User: What surface does this nanobody cover on its target, a DinB-like domain-containing protein from Meiothermus?

Target: MEYPEQEKFVHAGLTKALLSGLEMAFEGDETNQSYGWYNGLLFSLEPLSAAQAGQSITEGGSTIAAHADHALLTLRVVLAMLNNQRIEADWQSSWKLRQLSEAEWNQLKSELRQQYQATRALIQEKPFWRETELTQMIHHIAHTAYHASAIRQILRSAP

Starting nanobody: QVQLVETGGGLVQPGGSLKLSCAASGSISNMFSMGWYRQAPGKQRELVATMFGSGSIISEDSVKGRFTISRDNAKNTVYLQMNSLKPEDTAVYYCNAIVVGPRVEAYWGQGTQVTVSS

Computed backbone of the complex, before any changes:
């Protein structure tokens, strides 16, 4: 056993904190009213049609769908890391999404939800954290919150 | 918290016109979009036309030039003027709104039937 009883307690607390951060970024304040008043990434996207997700603040700016697609790509990279795998990411193409069919949009939302749940499950089962893995998880949480905020700003920029 | 009520549906002959109304009531601050979708029997619900808070409009290609969406902000009402109606326009027409408060929420009306037949 590489972790004494005190280190197991610290590890459990770290796991809890990471899951809480992911929950805030992806779902929002579902269970804790004091952290915020708004949906995270997933629940901000759920009510939208493909036409609505094609909106941006300015002509030529990033659309809601582009933010969602970029967040999905980031999640795929993190999930691969948690599975001790690497994937190649086309970061430039993930920003160019302008128009999706309803089917493509629903598939994107479904995949984002599935990848999020898979990531949560791997975090719960992870026996120890390398420093680089922790750093990437923290960056991912922050990056996801950034996209959720950008999406909400597009949604609120009307009238 | 938001109620949408559609009116103006009915039976009309090909080439005719109808005007649909959707009145919103309740907690309607921060309306992102308000518009119309339709669902024909056995088909999925599809966009007809929607207007965003900025005044921007998106319409399905098959209705461009025939259908016009407009808004009366004082009444929180959107209208769909439907001209040159075709049998293919037969569907239940639903009003939809996206409201952005603490949560992003979609609201739907009960629907109004539009039937175009000769």
């Amino acid at each position: 056993m590489e972790y004494p009883e005190q280190e197991k307690f610290v590890h459990a607390g770290l796991t809890k904190a990471l899951l809480s951060g992911l929950e805030m970024a992806f779902e929002g304040d579902e269970t804790n009213q004091s952290y915020g008043w708004y949906n995270g990434l997933l629940f901000s996207l759920e009510p939208l049609s493909a036409a609505q997700a094609g909106q941006s603040i300015t002509e030529g700016g990033s659309t809601i769908a582009a933010h969602a697609d970029h967040a999905l790509l980031t999640l795929r990279v993190v999930l691969a890391m948690l599975n001790n795998q690497r994937i190649e990411a086309d970061w430039q193409s993930s920003w160019k999404l302008r128009q999706l069919s309803e089917a493509e949009w629903n598939q994107l939302k479904s995949e984002l939800r599935q990848q999020y749940q898979a990531t949560r499950a791997l975090i719960q089962e992870k026996p120890f954290w390398r420093e680089t893995e922790l750093t990437q998880m923290i960056h991912h949480i922050a990056h996801t919150a950034y996209h959720a905020s950008a999406i909400r700003q597009i949604l609120r920029s009307a009238p | 918290q938001v109620q949408l009520v559609e009116t103006g549906g009915g039976l009309v002959q090909p080439g005719g016109s109808l005007k649909l109304s959707c009145a919103a009531s309740g907690s309607i601050s921060n309306m992102f979009s308000m518009g119309w979708y339709r669902q024909a029997p056995g088909k999925q619900r599809e966009l007809v036309a929607t207007m965003f808070g900025s005044g921007s409009i998106i319409s399905e290609d098959s209705v461009k030039g025939r259908f016009t969406i407009s808004r009366d902000n004082a009444k929180n009402t959107v209208y769909l003027q439907m001209n040159s109606l075709k049998p293919e326009d037969t569907a239940v027409y639903y009003c939809n709104a996206i409201v952005v408060g603490p949560r992003v929420e979609a609201y739907w009306g009960q629907g109004t039937q539009v039937t175009v037949s000769s």

Advisor: It covers a patch of helices and loops centred on target residues Pro47, Gln52 and Leu155. CDR3 reaches toward the target's Asn39, while CDR2 lies near its C-terminal tail. Numbering is sequential along each chain, rather than by an antibody scheme. All structures and effects here are computed, not measured.

User: Does Gly53Trp + Ala106Val improve binding, or is it a liability?

Advisor: It's a large predicted liability. Originally, binder Gly53 grazes target Ala158 and binder Ala106 rests on target Pro47. The variant has no reliable pose. Either larger side chain could crowd the interface, but their effects can't be separated.

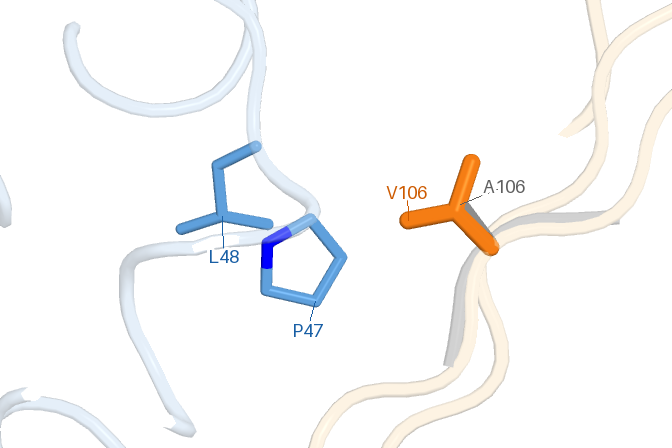
Ala106Val, laid onto the earlier pose near target Pro47 and Leu48, with the old side chain gray, the new one orange and target residues blue. In every panel, a dashed line is a polar contact in that particular model; the discussion ignores those that don't recur across predictions.

User: Can I order Ser54Thr without worrying about losing binding?

Advisor: Yes, predicted binding holds steady. This CDR2 residue keeps its hydroxyl and trades a faint touch on target Ala158 and Pro159 for one on Ser157 and Pro159. The starting design remains the current lead.

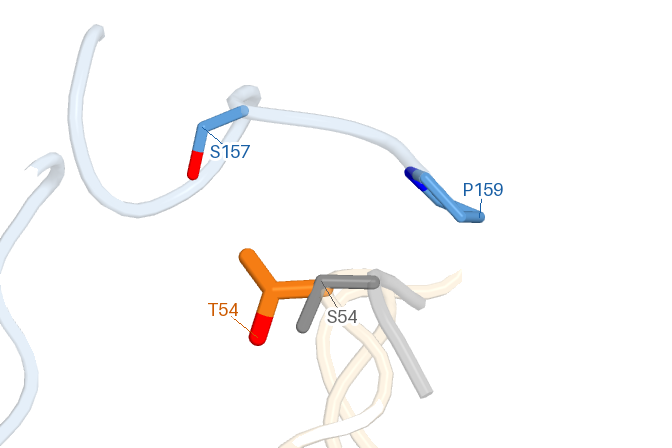
Ser54Thr beside target Ser157 and Pro159.

User: Would Gly53Ser + Ser54Thr disrupt binding?

Advisor: No, the pair enhances predicted binding and becomes the current lead. Where both positions only skimmed the tail, binder Ser53 now hydrogen-bonds to the backbone of target Ser157, and binder Thr54 packs against that residue. Since Ser54Thr alone is neutral, the gain seems to need Ser53, by itself or together with Thr54.

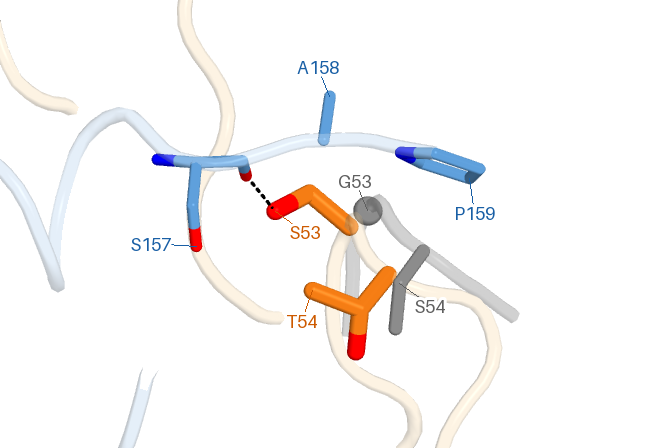
Gly53Ser + Ser54Thr beside target Ser157, Ala158 and Pro159.

User: Explain what Arg103Asn does to binding.

Advisor: It impairs predicted binding. In the current lead, CDR3's Arg103 forms a salt bridge with target Glu30 and lies against target Asn39. Asparagine keeps that packing and hydrogen-bonds to Asn39, while binder Pro102 gains a backbone bond to target Arg152. These apparently don't make up for the lost charge pair.

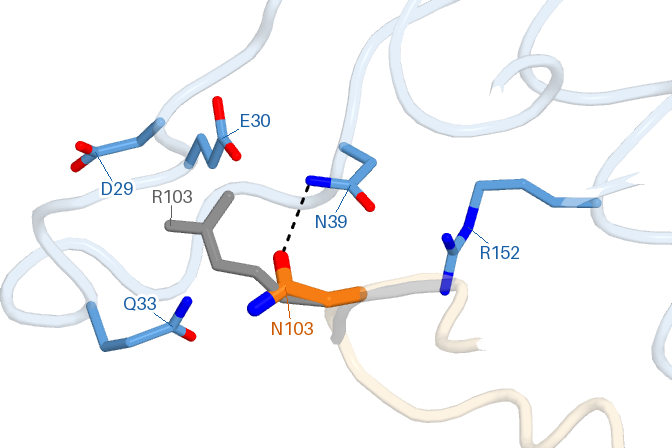
Arg103Asn near target Asp29, Glu30 and Asn39.

User: Is Arg103Pro an improvement or a liability?

Advisor: A severe liability in the prediction, with no dependable pose. Proline can't form arginine's salt bridge to target Glu30. It also restricts the backbone and removes its NH, which may be why it fares worse than asparagine.

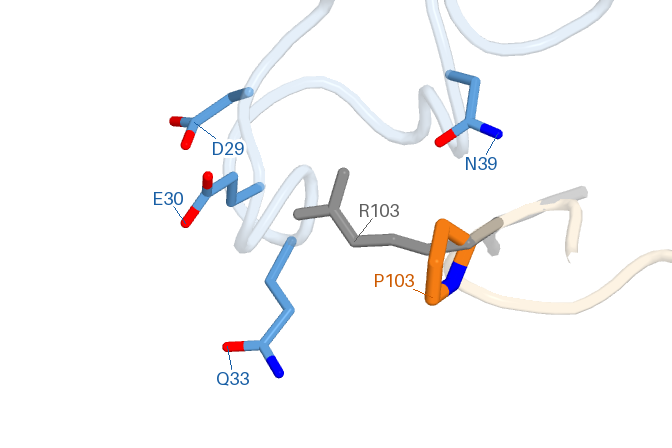
Arg103Pro near target Asp29, Glu30 and Asn39.

User: Can I order Ile58Val without losing binding?

Advisor: Yes, binding is expected to improve, and this variant becomes the current lead. Both isoleucine and the smaller valine at this CDR2 position only brush target Ala51 and Gln55, so the contacts don't explain the gain.

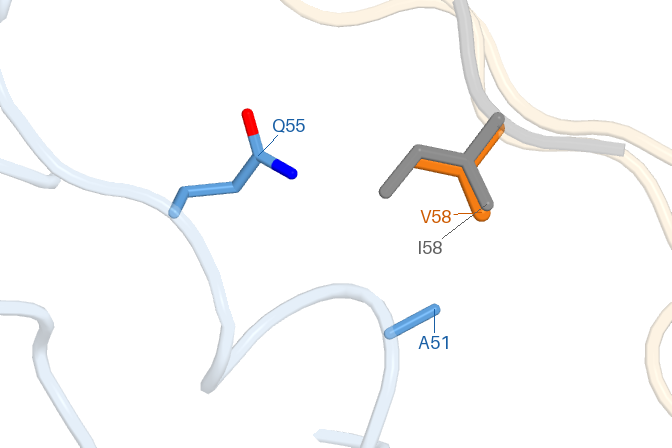
Ile58Val near target Ala51 and Gln55.

User: Would Gly55Tyr disrupt binding?

Advisor: Yes, modelled binding is badly disrupted. Neither residue makes lasting contact with the target, yet binder Ser53 and Thr54 lose their hold on target Ser157, and binder Pro102 loses its backbone bond with target Asn39. Glycine may allow a CDR2 turn that tyrosine can't easily adopt.

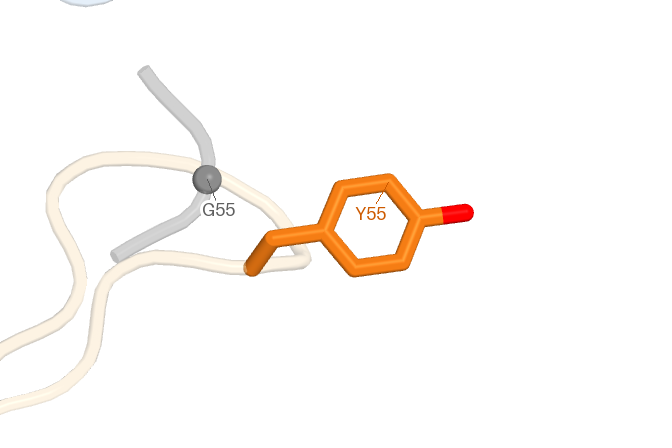
Gly55Tyr, with no target residue close enough to draw.

User: What does Val104Ile do to binding?

Advisor: It weakens predicted binding. Both CDR3 residues pack against target Ser44, Pro47 and Leu155 and make a backbone bond to Asn39. Elsewhere, binder Arg103 gains a hydrogen bond to target Asp29's backbone, but binder Thr54 leaves target Ser157, and binder Val100 and Pro102 lose backbone bonds to target Arg156 and Asn39, respectively. The extra carbon may nudge the loop out of a snug fit.

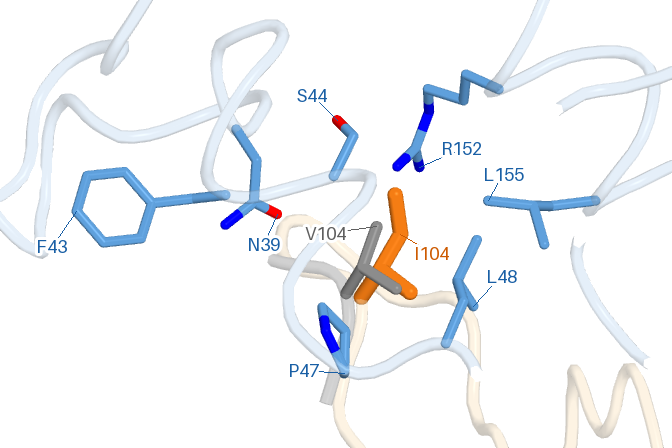
Val104Ile among target Asn39, Ser44, Pro47 and Leu155.

User: Does Ser56Arg help binding or hurt it?

Advisor: It helps predicted binding and joins the current lead. The binder's CDR2 serine just reaches target Gln55, and arginine lightly touches both Gln55 and the target's own Ser56. No salt bridge or hydrogen bond appears, so the reason is unclear.

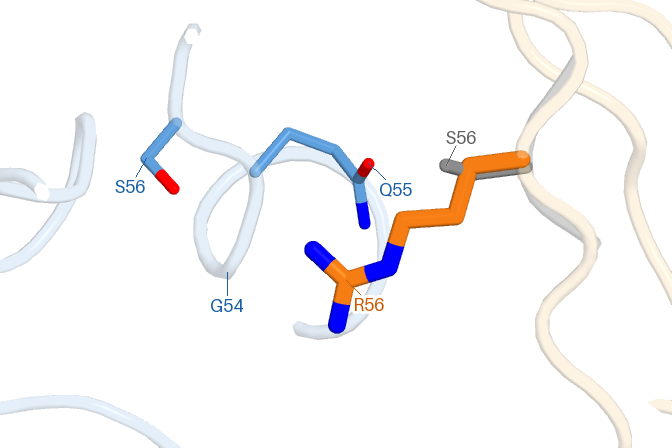
Ser56Arg near target Gln55 and Ser56.

User: Can I safely order Ser53Gly + Ile98Leu?

Advisor: No, predicted binding drops sharply. Glycine gives up the hydrogen bond to target Ser157, while leucine in CDR3 covers target Pro47, Leu48 and Gln52 as isoleucine does. Binder Thr54, Val100 and Pro102 also lose contacts with target Ser157, Arg156 and Asn39, respectively. Removing Ser53 plausibly contributes, but leucine's different branching could too.

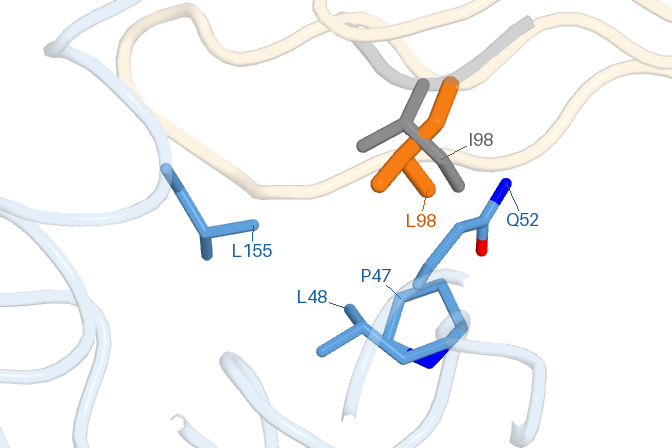
Ile98Leu against target Pro47, Leu48 and Gln52.

User: Would Pro102Ile + Ala106Pro disrupt binding?

Advisor: Yes, predicted binding falls. Binder Pro102 makes backbone bonds with target Asn39 and Arg152. Isoleucine keeps only the latter and packs against target Gly36 and Trp37. Binder position 106 stays on target Pro47 as proline. The lost bond may matter, though either mutation could reshape CDR3.

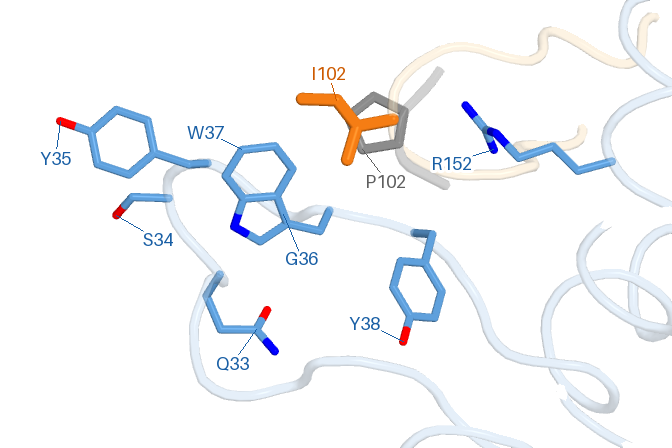
Pro102Ile near target Gly36, Trp37 and Arg152.

User: Explain what Ser33Tyr does to binding.

Advisor: It greatly impairs predicted binding. CDR1's Ser33 hydrogen-bonds to target Gln52, whereas the tyrosine variant finds no convincing pose. Tyrosine also has a hydroxyl, but carries it on a long ring that probably doesn't fit here.

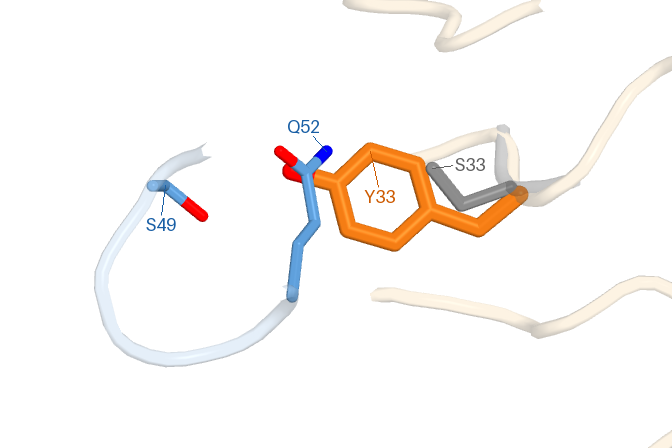
Ser33Tyr, laid onto the earlier pose near target Ser49 and Gln52.

User: Is Thr54Ala + Val58Ile an improvement or a liability?

Advisor: It's a predicted liability. Binder residue 54 shifts from target Ser157 to Pro159, packing there and forming a backbone bond, and binder Phe52 also reaches Pro159. However, binder Ser53 loses its bond to target Ser157, and binder Arg103 its salt bridge. Binder residue 58 stays peripheral, grazing target Ala51 as well as Gln55. Restoring isoleucine reverses an earlier gain, so alanine can't be singled out.

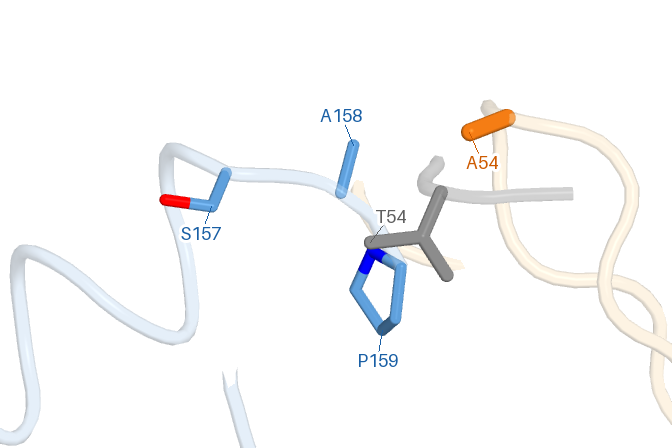
Thr54Ala beside target Ser157, Ala158 and Pro159.

User: Can I order Phe32Asn without worrying about binding?

Advisor: No, binding is expected to fall steeply. CDR1's Phe32 packs against target Gln52, Gln55 and Leu155. Asparagine still touches Leu155 and hydrogen-bonds to its backbone and to Gln55, but leaves Gln52. Binder Ser53 and Thr54 lose target Ser157, and binder Pro102 loses its bond with target Asn39. The ring's broad packing seems worth more than the new polar bonds.

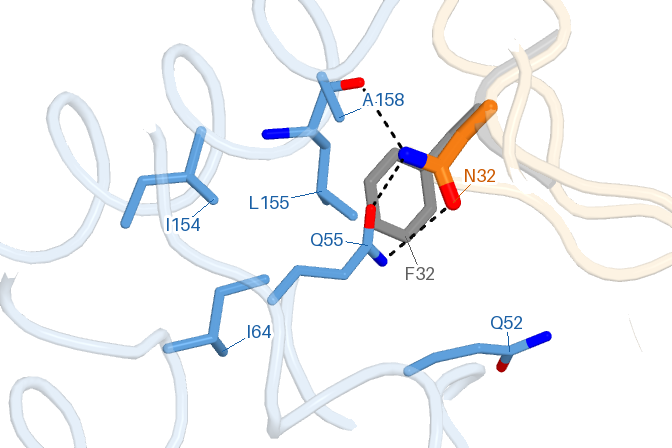
Phe32Asn among target Gln52, Gln55 and Leu155.

User: Would Thr54Val disrupt binding?

Advisor: Yes, severely, according to the prediction. The binder residue moves from target Ser157 to Ala158. Valine has nearly threonine's shape with a methyl in place of the hydroxyl, so polarity probably matters here, although Thr54 shows no hydrogen bond to the target.

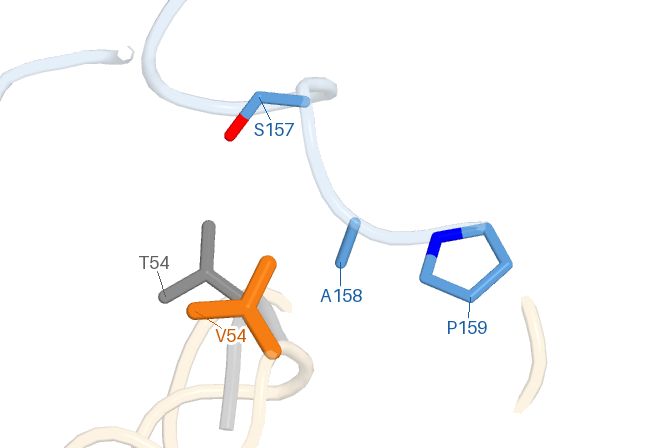
Thr54Val beside target Ser157, Ala158 and Pro159.

User: What does Thr54Ile do to binding?

Advisor: It sharply reduces predicted binding. Threonine's packing on target Ser157 gives way to a complex with no trustworthy pose. Isoleucine is nonpolar like valine and larger still, which fits a preference for a small hydroxyl-bearing residue.

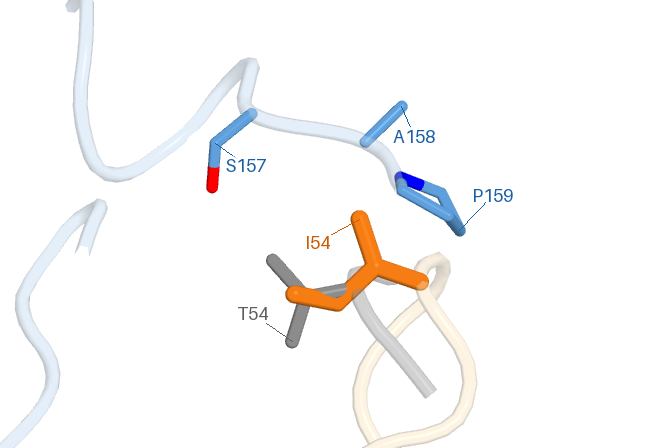
Thr54Ile, laid onto the earlier pose near target Ser157, Ala158 and Pro159.

User: Which design is best overall?

Advisor: The one carrying Gly53Ser + Ser54Thr + Ser56Arg + Ile58Val, all in CDR2. It has a confidently modelled interface and is predicted to bind far better than the start.

Final nanobody: QVQLVETGGGLVQPGGSLKLSCAASGSISNMFSMGWYRQAPGKQRELVATMFSTGRIVSEDSVKGRFTISRDNAKNTVYLQMNSLKPEDTAVYYCNAIVVGPRVEAYWGQGTQVTVSS

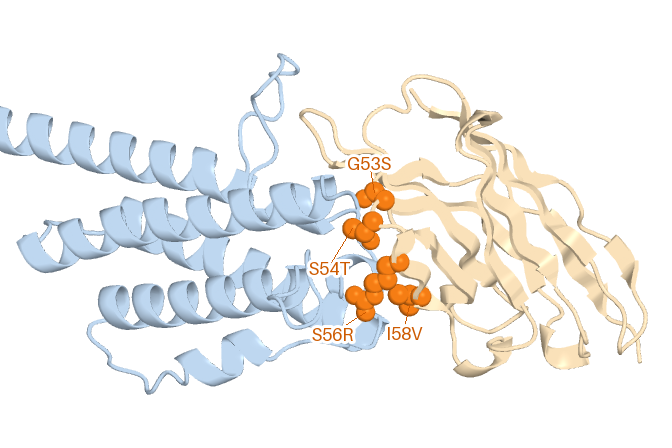
The whole final complex, with the target pale blue, the binder pale orange and side chains that differ from the start as orange spheres.

User: What does this target want from a binder?

Advisor: Around target Gln52, the predictions favor an aromatic ring at binder position 32 and a small hydrogen-bonding serine at 33. Binder Phe52, Asn96 and Ile98 also meet Gln52, and framework Tyr37 bonds to target Ser49, though none of those is varied alone.

In CDR3, they favor a positive Arg103 for target Glu30, a compact Val104 against target Pro47 and Leu155, and an intact set of backbone bonds to target Asn39, Arg152 and Arg156. In CDR2, they favor Ser53 and Thr54 against target Ser157, glycine at 55, and, for less evident reasons, Arg56 and Val58.

They argue against added bulk at binder positions 33, 55 and 104, valine or isoleucine at 54, and giving up the ring at 32 or the charge at 103, even in exchange for new hydrogen bonds.